Interviewer: What chemical problem does this site pose for a binder? The target is an SCP2 domain-containing protein from Thermotogota, possibly one domain of a longer chain, and the binder is a nanobody of 117 residues.
Target sequence: MTAEKIARIIKEHFDEISVGDFSGTFQIIVHGETSEAFSFIFSEGKMEFAKGKIDNPDCTIETDEATFQALLEGTKRPMAAFMTGKLKVTGNLDLALKFGQMLG
Starting nanobody sequence: QVQLVESGGGLVQAGGSLRLSCAASGIILGMFPVAWYRQDPGKQRALVARINPGGNTKYDDSVKGRFTISRDNAKNTVHLQMNSLKPEDTAVYYCNAYRRIIKLNYWGQGTQVTVSS

A model of the two together, with the target as the first chain:
């Protein structure tokens, strides 16, 4: 599963669910043949998605295509990926946890 | 590879009990809504019972009070306790795990339940 397909799956998921009062800016970096960056911006019950990097995100989540695919498929737990270094999270960890909870 | 394997089916007389088990490899059942479906010949699979990751359950009206779905996360299994069985409970029973974000259903191969009068 490519980085671009992973990002599209996540975007479509958030388009379909209610995020309530959740707010924050997320940089997602996915490593494959090349490294790709995507942004997810949550405010006032809405999510805005774009390809590319954003300045000073609240949280950056970085992993490879295989690991992200395994997380999406339910074959690997996020904490296991984090503890083994396969999933790197920088910035606001509480926001990263809430983001991951909404994906599950 | 992902596998769901059902067991515990068989032939039983009306009024009897069976315990179905669904064992998973390659996925973590605790992260999924897991369900039992039944299939009659020539018909679509119909929901019998479901258990969500938070433990909430849902049952078809025809099995309420007789069937109980449960989860054992340590063993990566889900069970269906089938009590007070009736001939109309005769069907192939399938375990299902649904991953919403990728809209993917994982299915087992099914286990036959036959209830004789």
């Amino acid at each position: 599963m490519t980085a671009e397909k992973i990002a599209r799956i996540i975007k479509e998921h958030f388009d379909e669910i209610s995020v309530g009062d959740f707010s924050g800016t997320f940089q997602i970096i996915v490593h494959g043949e090349t490294s790709e960056a995507f942004s997810f911006i949550f405010s006032e019950g809405k999510m805005e998605f774009a390809k590319g990097k954003i300045d000073n995100p609240d949280c950056t989540i970085e992993t490879d295509e295989a690991t992200f695919q395994a997380l999406l498929e339910g074959t690997k737990r996020p904490m296991a990926a984090f503890m083994t270094g396969k999933l790197k999270v920088t910035g606001n960890l509480d926001l990263a946890l809430k983001f991951g909870q909404m994906l599950g | 590879q992902v596998q769901l394997v059902e067991s515990g089916g068989g032939l039983v007389q009306a009024g009897g009990s069976l315990r179905l088990s669904c064992a998973a490899s390659g996925i973590i059942l605790g992260m999924f809504p897991v369900a039992w479906y039944r299939q009659d010949p020539g018909k679509q699979r119909a929901l019998v019972a479901r258990i969500n990751p938070g433990g909430n359950t849902k049952y078809d009206d025809s099995v309420k009070g007789r069937f109980t779905i449960s989860r054992d996360n340590a063993k990566n299994t889900v069970h269906l306790q089938m009590n007070s069985l009736k001939p109309e409970d005769t069907a192939v029973y399938y375990c299902n795990a649904y991953r919403r974000i990728i809209k993917l259903n994982y299915w087992g191969q099914g286990t036959q339940v036959t209830v004789s009068s």

Designer: The site mixes surfaces that want different things. Helix residues Ile9, Ile10 and Leu72 offer nonpolar surface, joined by Leu103 near the chain's end. Glu16 and Glu73 are acidic, while the loop from Gly74 to Arg77 carries positive charge at Lys76 and Arg77. Some of the target's backbone is also open to hydrogen bonds. A binder has to bury grease without stranding charge.

Interviewer: How does the starting nanobody meet it, and how firm is the evidence?

Designer: All of this is modelling: nobody has made or tested any of these binders, and both the structures and the effects on binding are predictions. Numbers simply count along each chain. In the first CDR, the binder's Ile28 pairs backbone to backbone with the target's Gly74, and Met31 and Phe32 lie nearby. In the third CDR, Arg99 reaches target backbone, Ile101 and Ile102 cover nonpolar surface, and Lys103 forms a salt bridge with the target's Glu16. This design is the first baseline.

Interviewer: Start with the binder's Arg99 to Val, a long charged side chain exchanged for a short nonpolar one. What happens?

Designer: The variant is predicted to bind far more weakly, so the baseline stays. Arg99's side chain hydrogen-bonds to the backbone of the target's Leu71 and Leu72. With Val99, the model settles on no dependable placement of the nanobody. A likely reason is that Val has no polar group with which to replace those bonds.

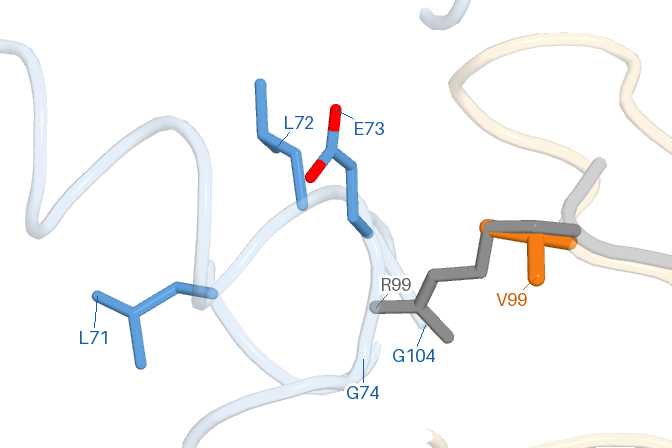
Binder Arg99 (gray) and its replacement Val (orange), with target residues Leu71, Leu72, Glu73, Gly74 and Gly104 in blue. These views use one predicted model apiece and draw its polar contacts as dashes; some don't hold up in repeat predictions, and the text doesn't count them.

Interviewer: Next is Ile101 to Phe, nonpolar for nonpolar, but with a bulky aromatic ring.

Designer: This swap is predicted to diminish binding, and it is not kept. Ile101 sits against the target's His13, Leu72 and Leu103. The Phe101 variant has no reliable predicted pose, so its new contacts can't be read. The ring may simply be too large for the space Ile fills.

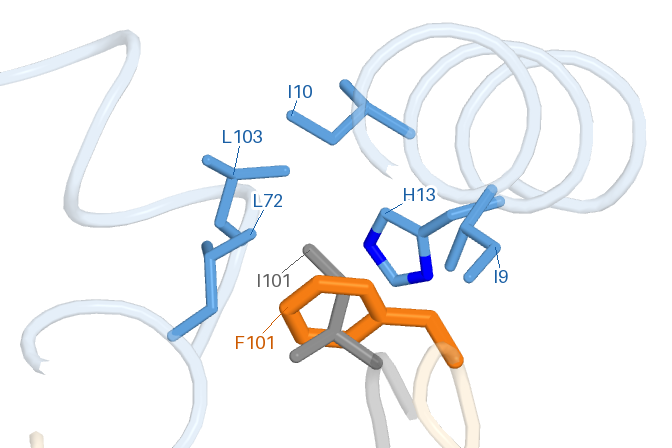
Ile101 to Phe on the binder, shown with target residues Ile9, Ile10, His13, Leu72 and Leu103.

Interviewer: Back to position 99: Arg99 to Leu, which is longer than Val but still uncharged.

Designer: Binding is predicted to be far weaker, and the baseline is unchanged. The baseline's Arg99 holds the backbone of the target's Leu71 and Leu72 through hydrogen bonds, and the Leu99 variant yields no pose worth trusting. Extra nonpolar length probably can't stand in for a side chain that hydrogen-bonds.

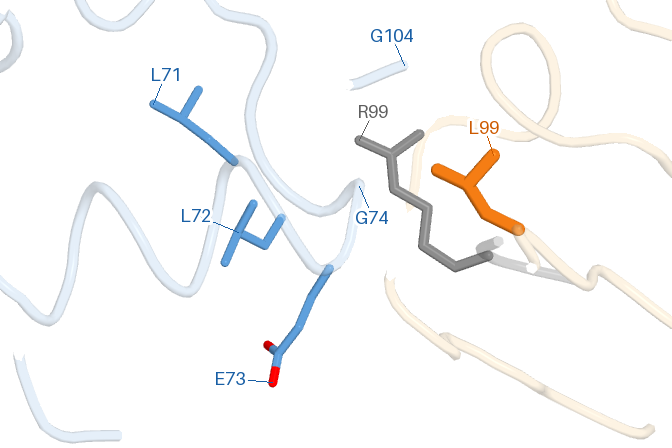
Arg99 to Leu on the binder, laid onto the earlier design's pose, near target residues Leu71, Leu72, Glu73, Gly74 and Gly104.

Interviewer: What about Ile102 to Asp, which puts a negative charge where a nonpolar side chain was?

Designer: The variant is predicted to bind more weakly than the baseline, which therefore stands. Ile102 rests on the target's Ile9, Leu72 and Glu73; Asp102 keeps no steady contact with the target. Arg99 also loses its hydrogen bonds to the backbone of Leu71 and Leu72, and Ile101 leaves His13. The first CDR shifts too: Ile28 now touches Gly74 through its side chain, Met31 touches Leu71 and Phe32 touches Glu73. Asp is probably a poor match for a nonpolar patch beside the acidic Glu73.

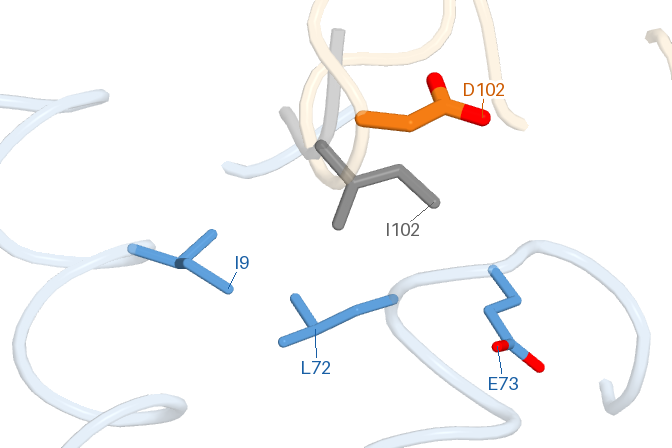
Ile102 to Asp on the binder, with target residues Ile9, Leu72 and Glu73.

Interviewer: Tyr106 to Asn trades a large aromatic side chain for a small polar one. How does it fare?

Designer: Far worse than the baseline, by the prediction, so Tyr106 remains. That is a large effect for a residue that only grazes the target's Glu73. The Asn106 variant gives no settled pose, and the contacts don't explain the size of the drop. Losing the aromatic bulk may matter within the nanobody itself, but that is a guess.

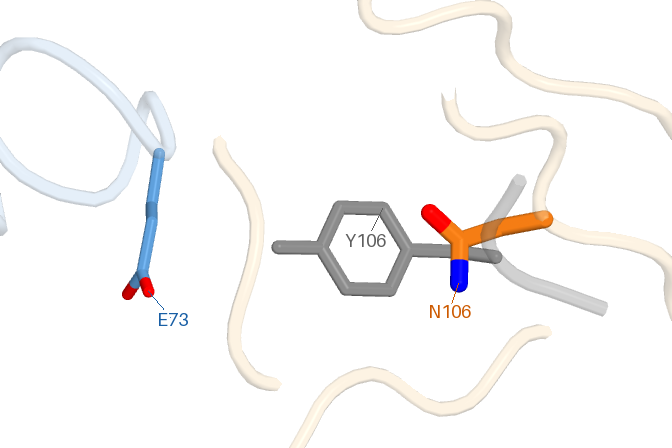
Tyr106 to Asn on the binder, with target residue Glu73.

Interviewer: Now Met31 to Trp in the first CDR, a flexible side chain replaced by a broad, rigid one.

Designer: This variant is predicted to bind far more weakly, and it is dropped. Met31 lies against the target's Gly74 and Arg77. With Trp31, the model finds no convincing arrangement of the two proteins. Trp's bulk is the likeliest difficulty, since both side chains are largely nonpolar.

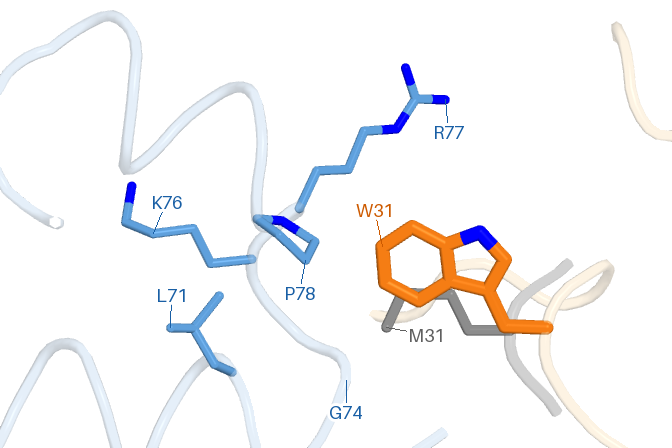
Met31 to Trp on the binder, with target residues Leu71, Gly74, Lys76, Arg77 and Pro78.

Interviewer: Ile101 to Glu tests a negative charge at a position where Phe has already been tried.

Designer: Predicted binding falls a long way, and the baseline holds. Ile101 covers His13, Leu72 and Leu103 on the target, whereas the Glu101 variant has no dependable pose. A charged side chain probably pays too much to sit against a surface this nonpolar.

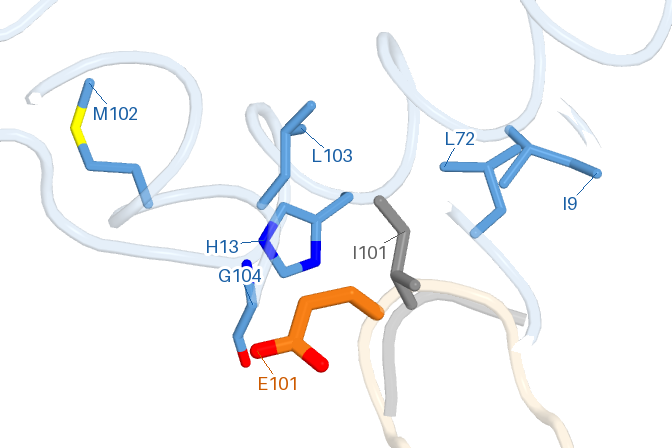
Ile101 to Glu on the binder, laid onto the earlier design's pose, near target residues Ile9, His13, Leu72, Met102, Leu103 and Gly104.

Interviewer: Then Ile27 to Lys, a positive charge in the first CDR, in a region that includes the acidic Glu73.

Designer: It is predicted to diminish binding severely, so Ile27 stays. In the baseline, Ile27 makes only slight contact with the target's Glu73, Gly74 and Thr75. The Lys27 variant has no trustworthy pose, so any attraction to Glu73 doesn't show up as a benefit. The position may favor a nonpolar side chain, though such light contacts can't account for so large a loss.

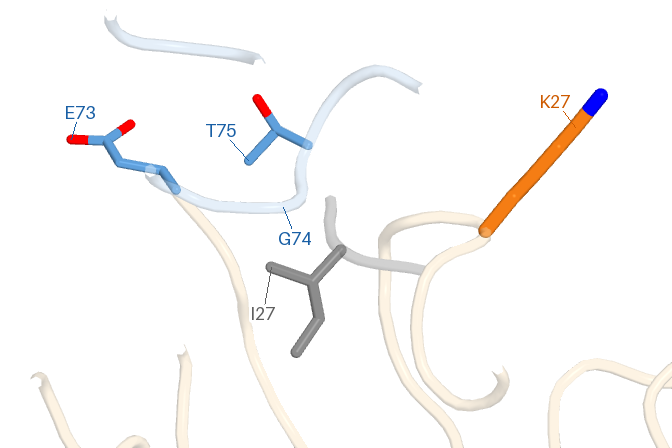
Ile27 to Lys on the binder, laid onto the earlier design's pose, near target residues Glu73, Gly74 and Thr75.

Interviewer: Arg99 to Tyr offers a side chain that is large and can still hydrogen-bond.

Designer: Even so, the variant is predicted to bind far more weakly, and Arg99 is kept. The baseline's hydrogen bonds to the backbone of the target's Leu71 and Leu72 have no visible replacement, because the Tyr99 variant reaches no confident placement. Some hydrogen-bonding ability is apparently not enough; Tyr lacks Arg's charge and its capacity for several such bonds at once.

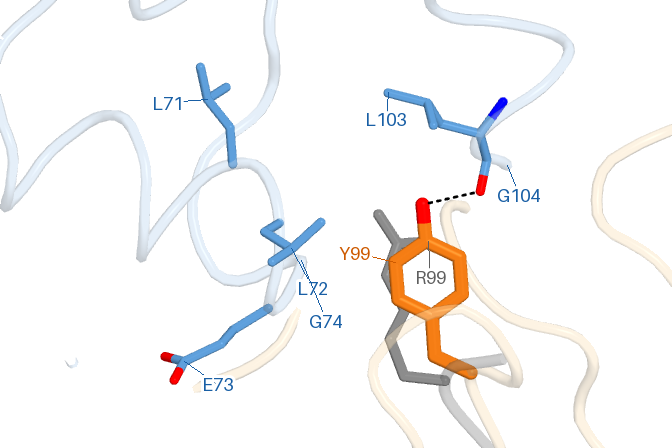
Arg99 to Tyr on the binder, with target residues Leu71, Leu72, Glu73, Gly74, Leu103 and Gly104.

Interviewer: And Arg99 to Glu, which reverses the charge?

Designer: Binding is again predicted to be far weaker, with the baseline unchanged. Arg99 bonds to the backbone of Leu71 and Leu72, and Glu99 leaves the model without a clear pose. A negative side chain is probably unwelcome here, with the target's own Glu73 close by.

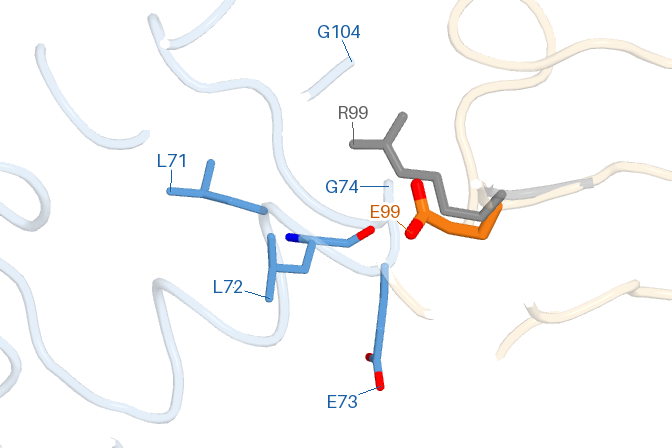
Arg99 to Glu on the binder, laid onto the earlier design's pose, near target residues Leu71, Leu72, Glu73, Gly74 and Gly104.

Interviewer: Arg99 to Trp brings the largest aromatic side chain to the same position.

Designer: The prediction is much weaker binding, and the swap is rejected. Arg99's two backbone partners, Leu71 and Leu72, are the same as before, and the Trp99 variant has no pose firm enough to interpret. Aromatic surface evidently doesn't make up for the loss of Arg's charge and hydrogen bonds.

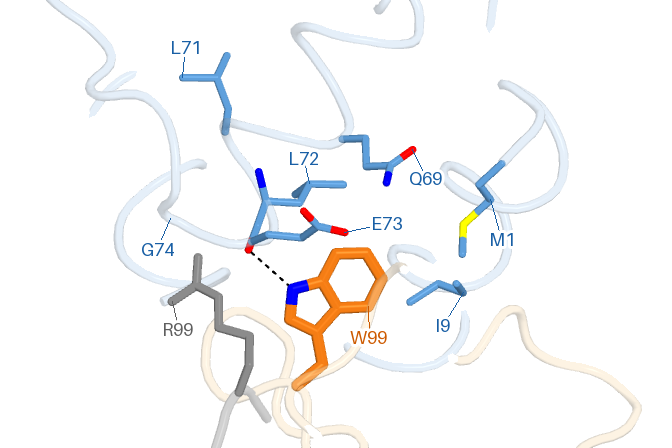
Arg99 to Trp on the binder, with target residues Met1, Ile9, Gln69, Leu71, Leu72, Glu73 and Gly74.

Interviewer: Returning to the first CDR, Ile27 to His swaps a nonpolar side chain for a polar ring.

Designer: This one is predicted to bind far more weakly than the baseline, which stays in place. Ile27 only brushes Glu73, Gly74 and Thr75 on the target, and His27 gives no pose that can be relied on. Polarity may be the problem, as it may be with Lys, but the contacts are too light to settle it.

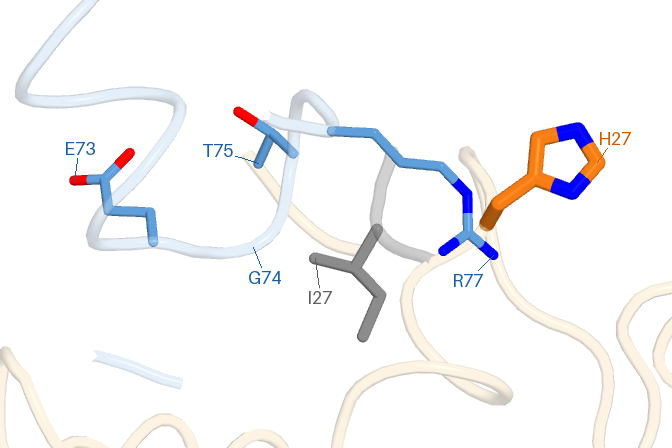
Ile27 to His on the binder, laid onto the earlier design's pose, near target residues Glu73, Gly74, Thr75 and Arg77.

Interviewer: Phe32 to Tyr keeps the aromatic ring and adds a hydroxyl group. What does that do?

Designer: It is predicted to boost binding, and the Tyr32 variant becomes the new baseline. Phe32 touches only the target's Gly74. Tyr32 keeps that contact, adds Glu73, and its side chain hydrogen-bonds to Glu73's backbone. Elsewhere, Arg100's side chain gains a hydrogen bond to the backbone of Glu16, and Leu104 comes to rest on Glu73. The likely reason is that the hydroxyl finds a polar partner while the ring still covers nonpolar surface.

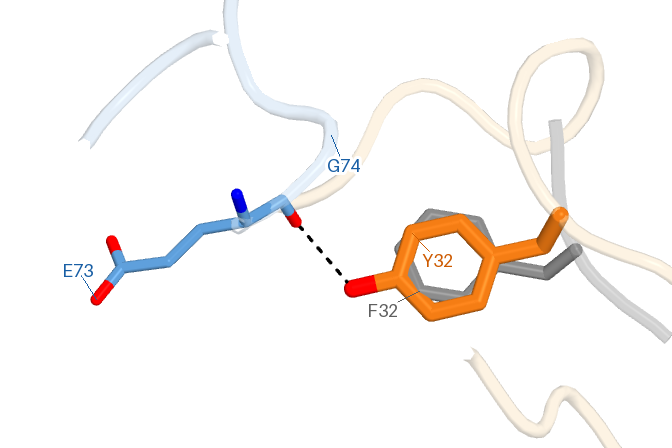
Phe32 to Tyr on the binder, with target residues Glu73 and Gly74.

Interviewer: With Tyr32 in place, the next swap is Pro33 to Leu, which replaces a rigid residue with a flexible nonpolar one.

Designer: The variant is predicted to bind far more tightly, so Leu33 joins Tyr32 in the baseline. Yet neither Pro33 nor Leu33 has steady contact with the target. Arg99 gains a hydrogen bond to the backbone of Gly104 but no longer packs against Leu72, while Arg100 loses its bond to Glu16's backbone and Leu104 its contact with Glu73. That tally doesn't explain a large gain. Replacing Pro may let the first CDR settle into a better shape, but nothing here proves it.

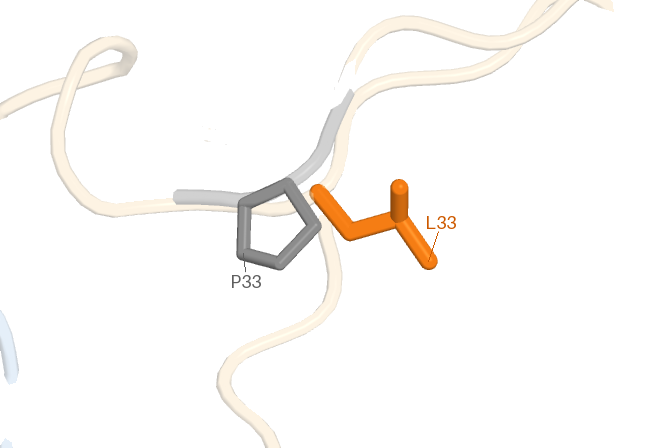
Pro33 to Leu on the binder, at a position with no target residue close enough to draw.

Interviewer: Asn52 to Glu adds a negative charge in the second CDR.

Designer: Predicted binding is about the same, and the swap isn't carried forward. Neither Asn52 nor Glu52 has steady contact with the target, and no other contact changes. The simplest reading is that the side chain lies too far from the target to matter much.

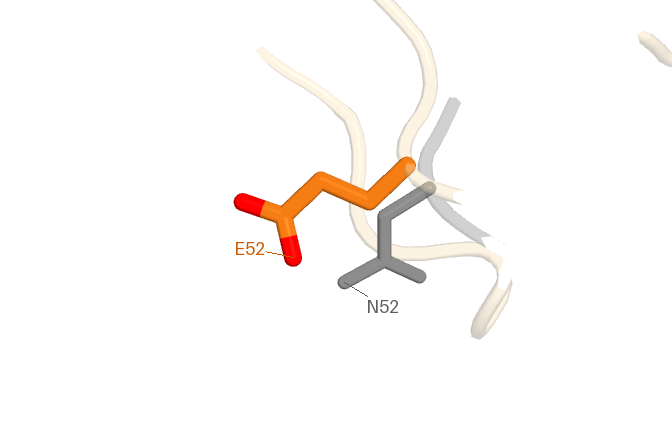
Asn52 to Glu on the binder, at a position with no target residue close enough to draw.

Interviewer: Now Ile102 to Met, exchanging a branched nonpolar side chain for a longer, more flexible one.

Designer: This variant is predicted to bind more tightly, and Met102 enters the baseline alongside Tyr32 and Leu33. Ile102 in the previous baseline touches the target's Leu72 and Glu73; Met102 keeps both and adds Met1 and Ile9. Arg99 adjusts as well, exchanging its hydrogen bond to Gly104's backbone for one to Leu103's and packing against Gly74 and Gly104. Met's length and flexibility probably let it cover more of the nonpolar patch.

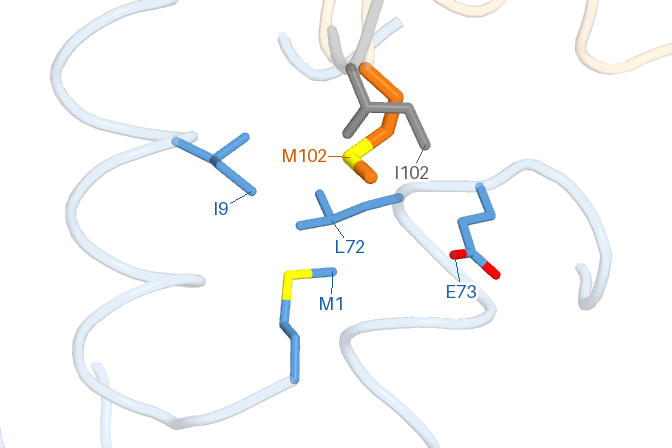
Ile102 to Met on the binder, with target residues Met1, Ile9, Leu72 and Glu73.

Interviewer: What if that residue goes from Met102 to Phe, still nonpolar but with a stiff ring?

Designer: It is predicted to bind far more weakly, and Met102 stays. Curiously, Phe102 touches the same four target residues: Met1, Ile9, Leu72 and Glu73. The losses fall on its neighbors. Arg99 gives up its hydrogen bond to Leu103's backbone, and Ile101 loses both its backbone-to-backbone bond with Gly104 and its packing there. The rigid ring may fit only by pushing the rest of the loop aside.

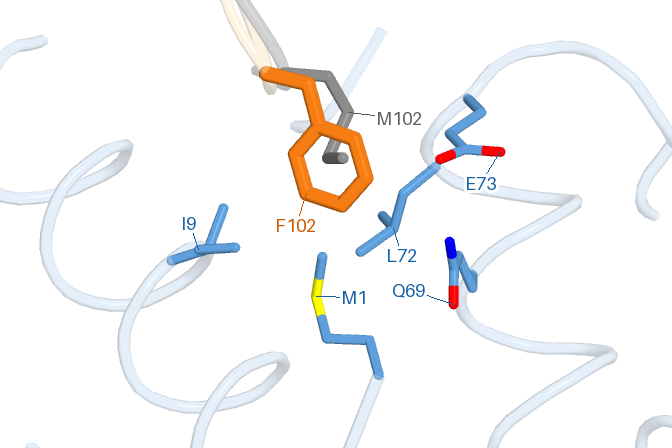
Met102 to Phe on the binder, with target residues Met1, Ile9, Gln69, Leu72 and Glu73.

Interviewer: Ile27 to Trp keeps position 27 nonpolar but makes it much bigger.

Designer: The swap is predicted to diminish binding, so Ile27 survives once more. Trp27 still grazes Gly74 and Thr75 but no longer reaches Glu73. Tyr32 also loses its packing on Glu73, and Arg99 loses its contact with Gly74 and its bond to Leu103's backbone. Trp's size may disturb the neighboring residues.

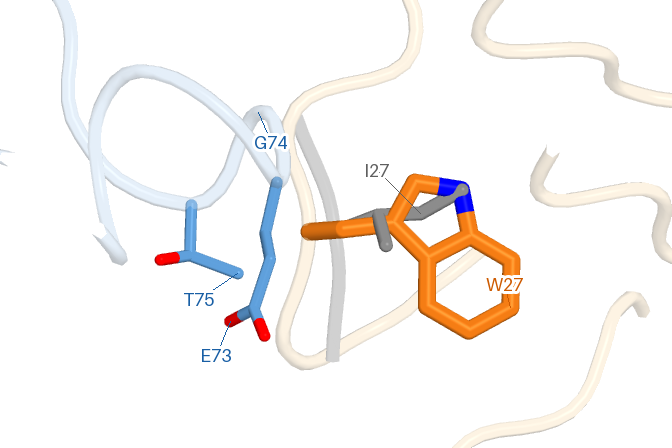
Ile27 to Trp on the binder, with target residues Glu73, Gly74 and Thr75.

Interviewer: Ile101 to Phe comes up a second time, now against a baseline with Tyr32, Leu33 and Met102.

Designer: Here it is predicted to bind far more weakly, and Ile101 is retained. This time the contacts can be read. Phe101 holds His13, Leu72 and Leu103 and adds Ile9 and Ile10, but it loses Gly104, including the backbone-to-backbone hydrogen bond that Ile101 makes there. Tyr32 drops its packing on Glu73, and Arg99 its bond to Leu103's backbone and its contact with Gly104. The larger ring gains nonpolar contact, apparently at the neighbors' expense.

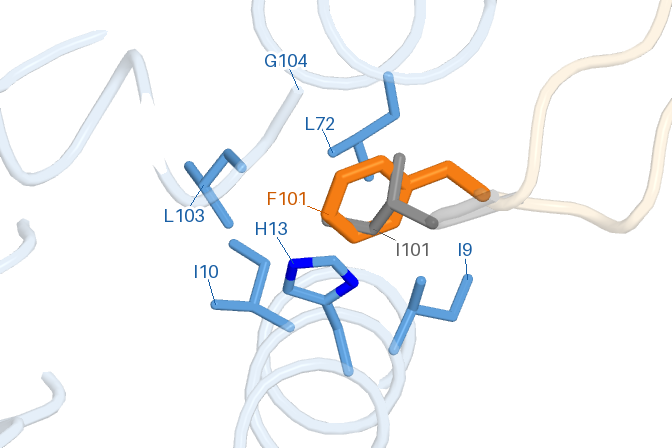
Ile101 to Phe on the binder, with target residues Ile9, Ile10, His13, Leu72, Leu103 and Gly104.

Interviewer: Which design is the overall best?

Designer: It is the baseline that carries Phe32 to Tyr, Pro33 to Leu and Ile102 to Met. It is predicted to bind far more tightly than the starting nanobody, with a confidently modelled interface.
Final nanobody sequence: QVQLVESGGGLVQAGGSLRLSCAASGIILGMYLVAWYRQDPGKQRALVARINPGGNTKYDDSVKGRFTISRDNAKNTVHLQMNSLKPEDTAVYYCNAYRRIMKLNYWGQGTQVTVSS

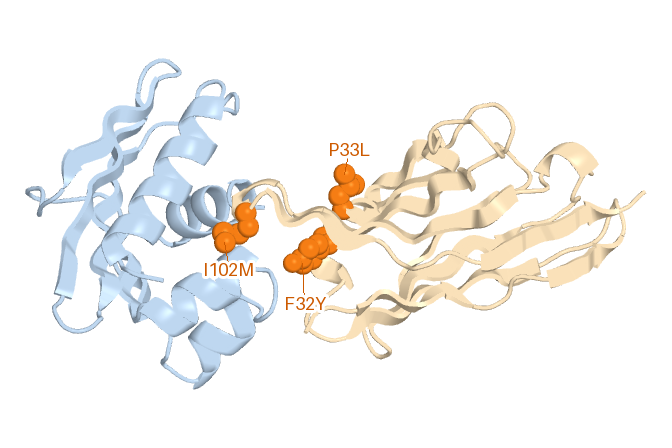
The whole final complex, with the target in pale blue, the binder in pale orange, and the side chains that differ from the start as orange spheres.

Interviewer: So what does this target want from a binder?

Designer: The predictions favor a third CDR that carries most of the interface. Position 99 wants Arg, whose side chain bonds to the backbone of the target's Leu71, Leu72 and Leu103 in the final model; nonpolar, aromatic and negative replacements all fare far worse. Position 101 wants a compact nonpolar side chain such as Ile, since Phe and Glu both weaken predicted binding. Position 102 wants one that is nonpolar and flexible: Met does better than Ile, while Asp and Phe do worse against their own baselines. Lys103 keeps its salt bridge with Glu16, though no swap tests it.

Interviewer: And the first CDR?

Designer: Tyr suits position 32, where it covers Gly74 and bonds to Glu73's backbone. Met is favored over Trp at 31, and Ile over Lys, His or Trp at 27. Leu33 brings a large predicted gain without touching the target, so residues behind the interface deserve attention, even when the reason stays unclear. Tyr106 also looks worth keeping, on the strength of a single swap. The main things to avoid are charge against the nonpolar patch and bulky rings where a smaller or more flexible side chain already fits. Phe at 101 and 102 also shows that touching as many target residues, or more, doesn't guarantee tighter predicted binding if neighboring contacts are lost.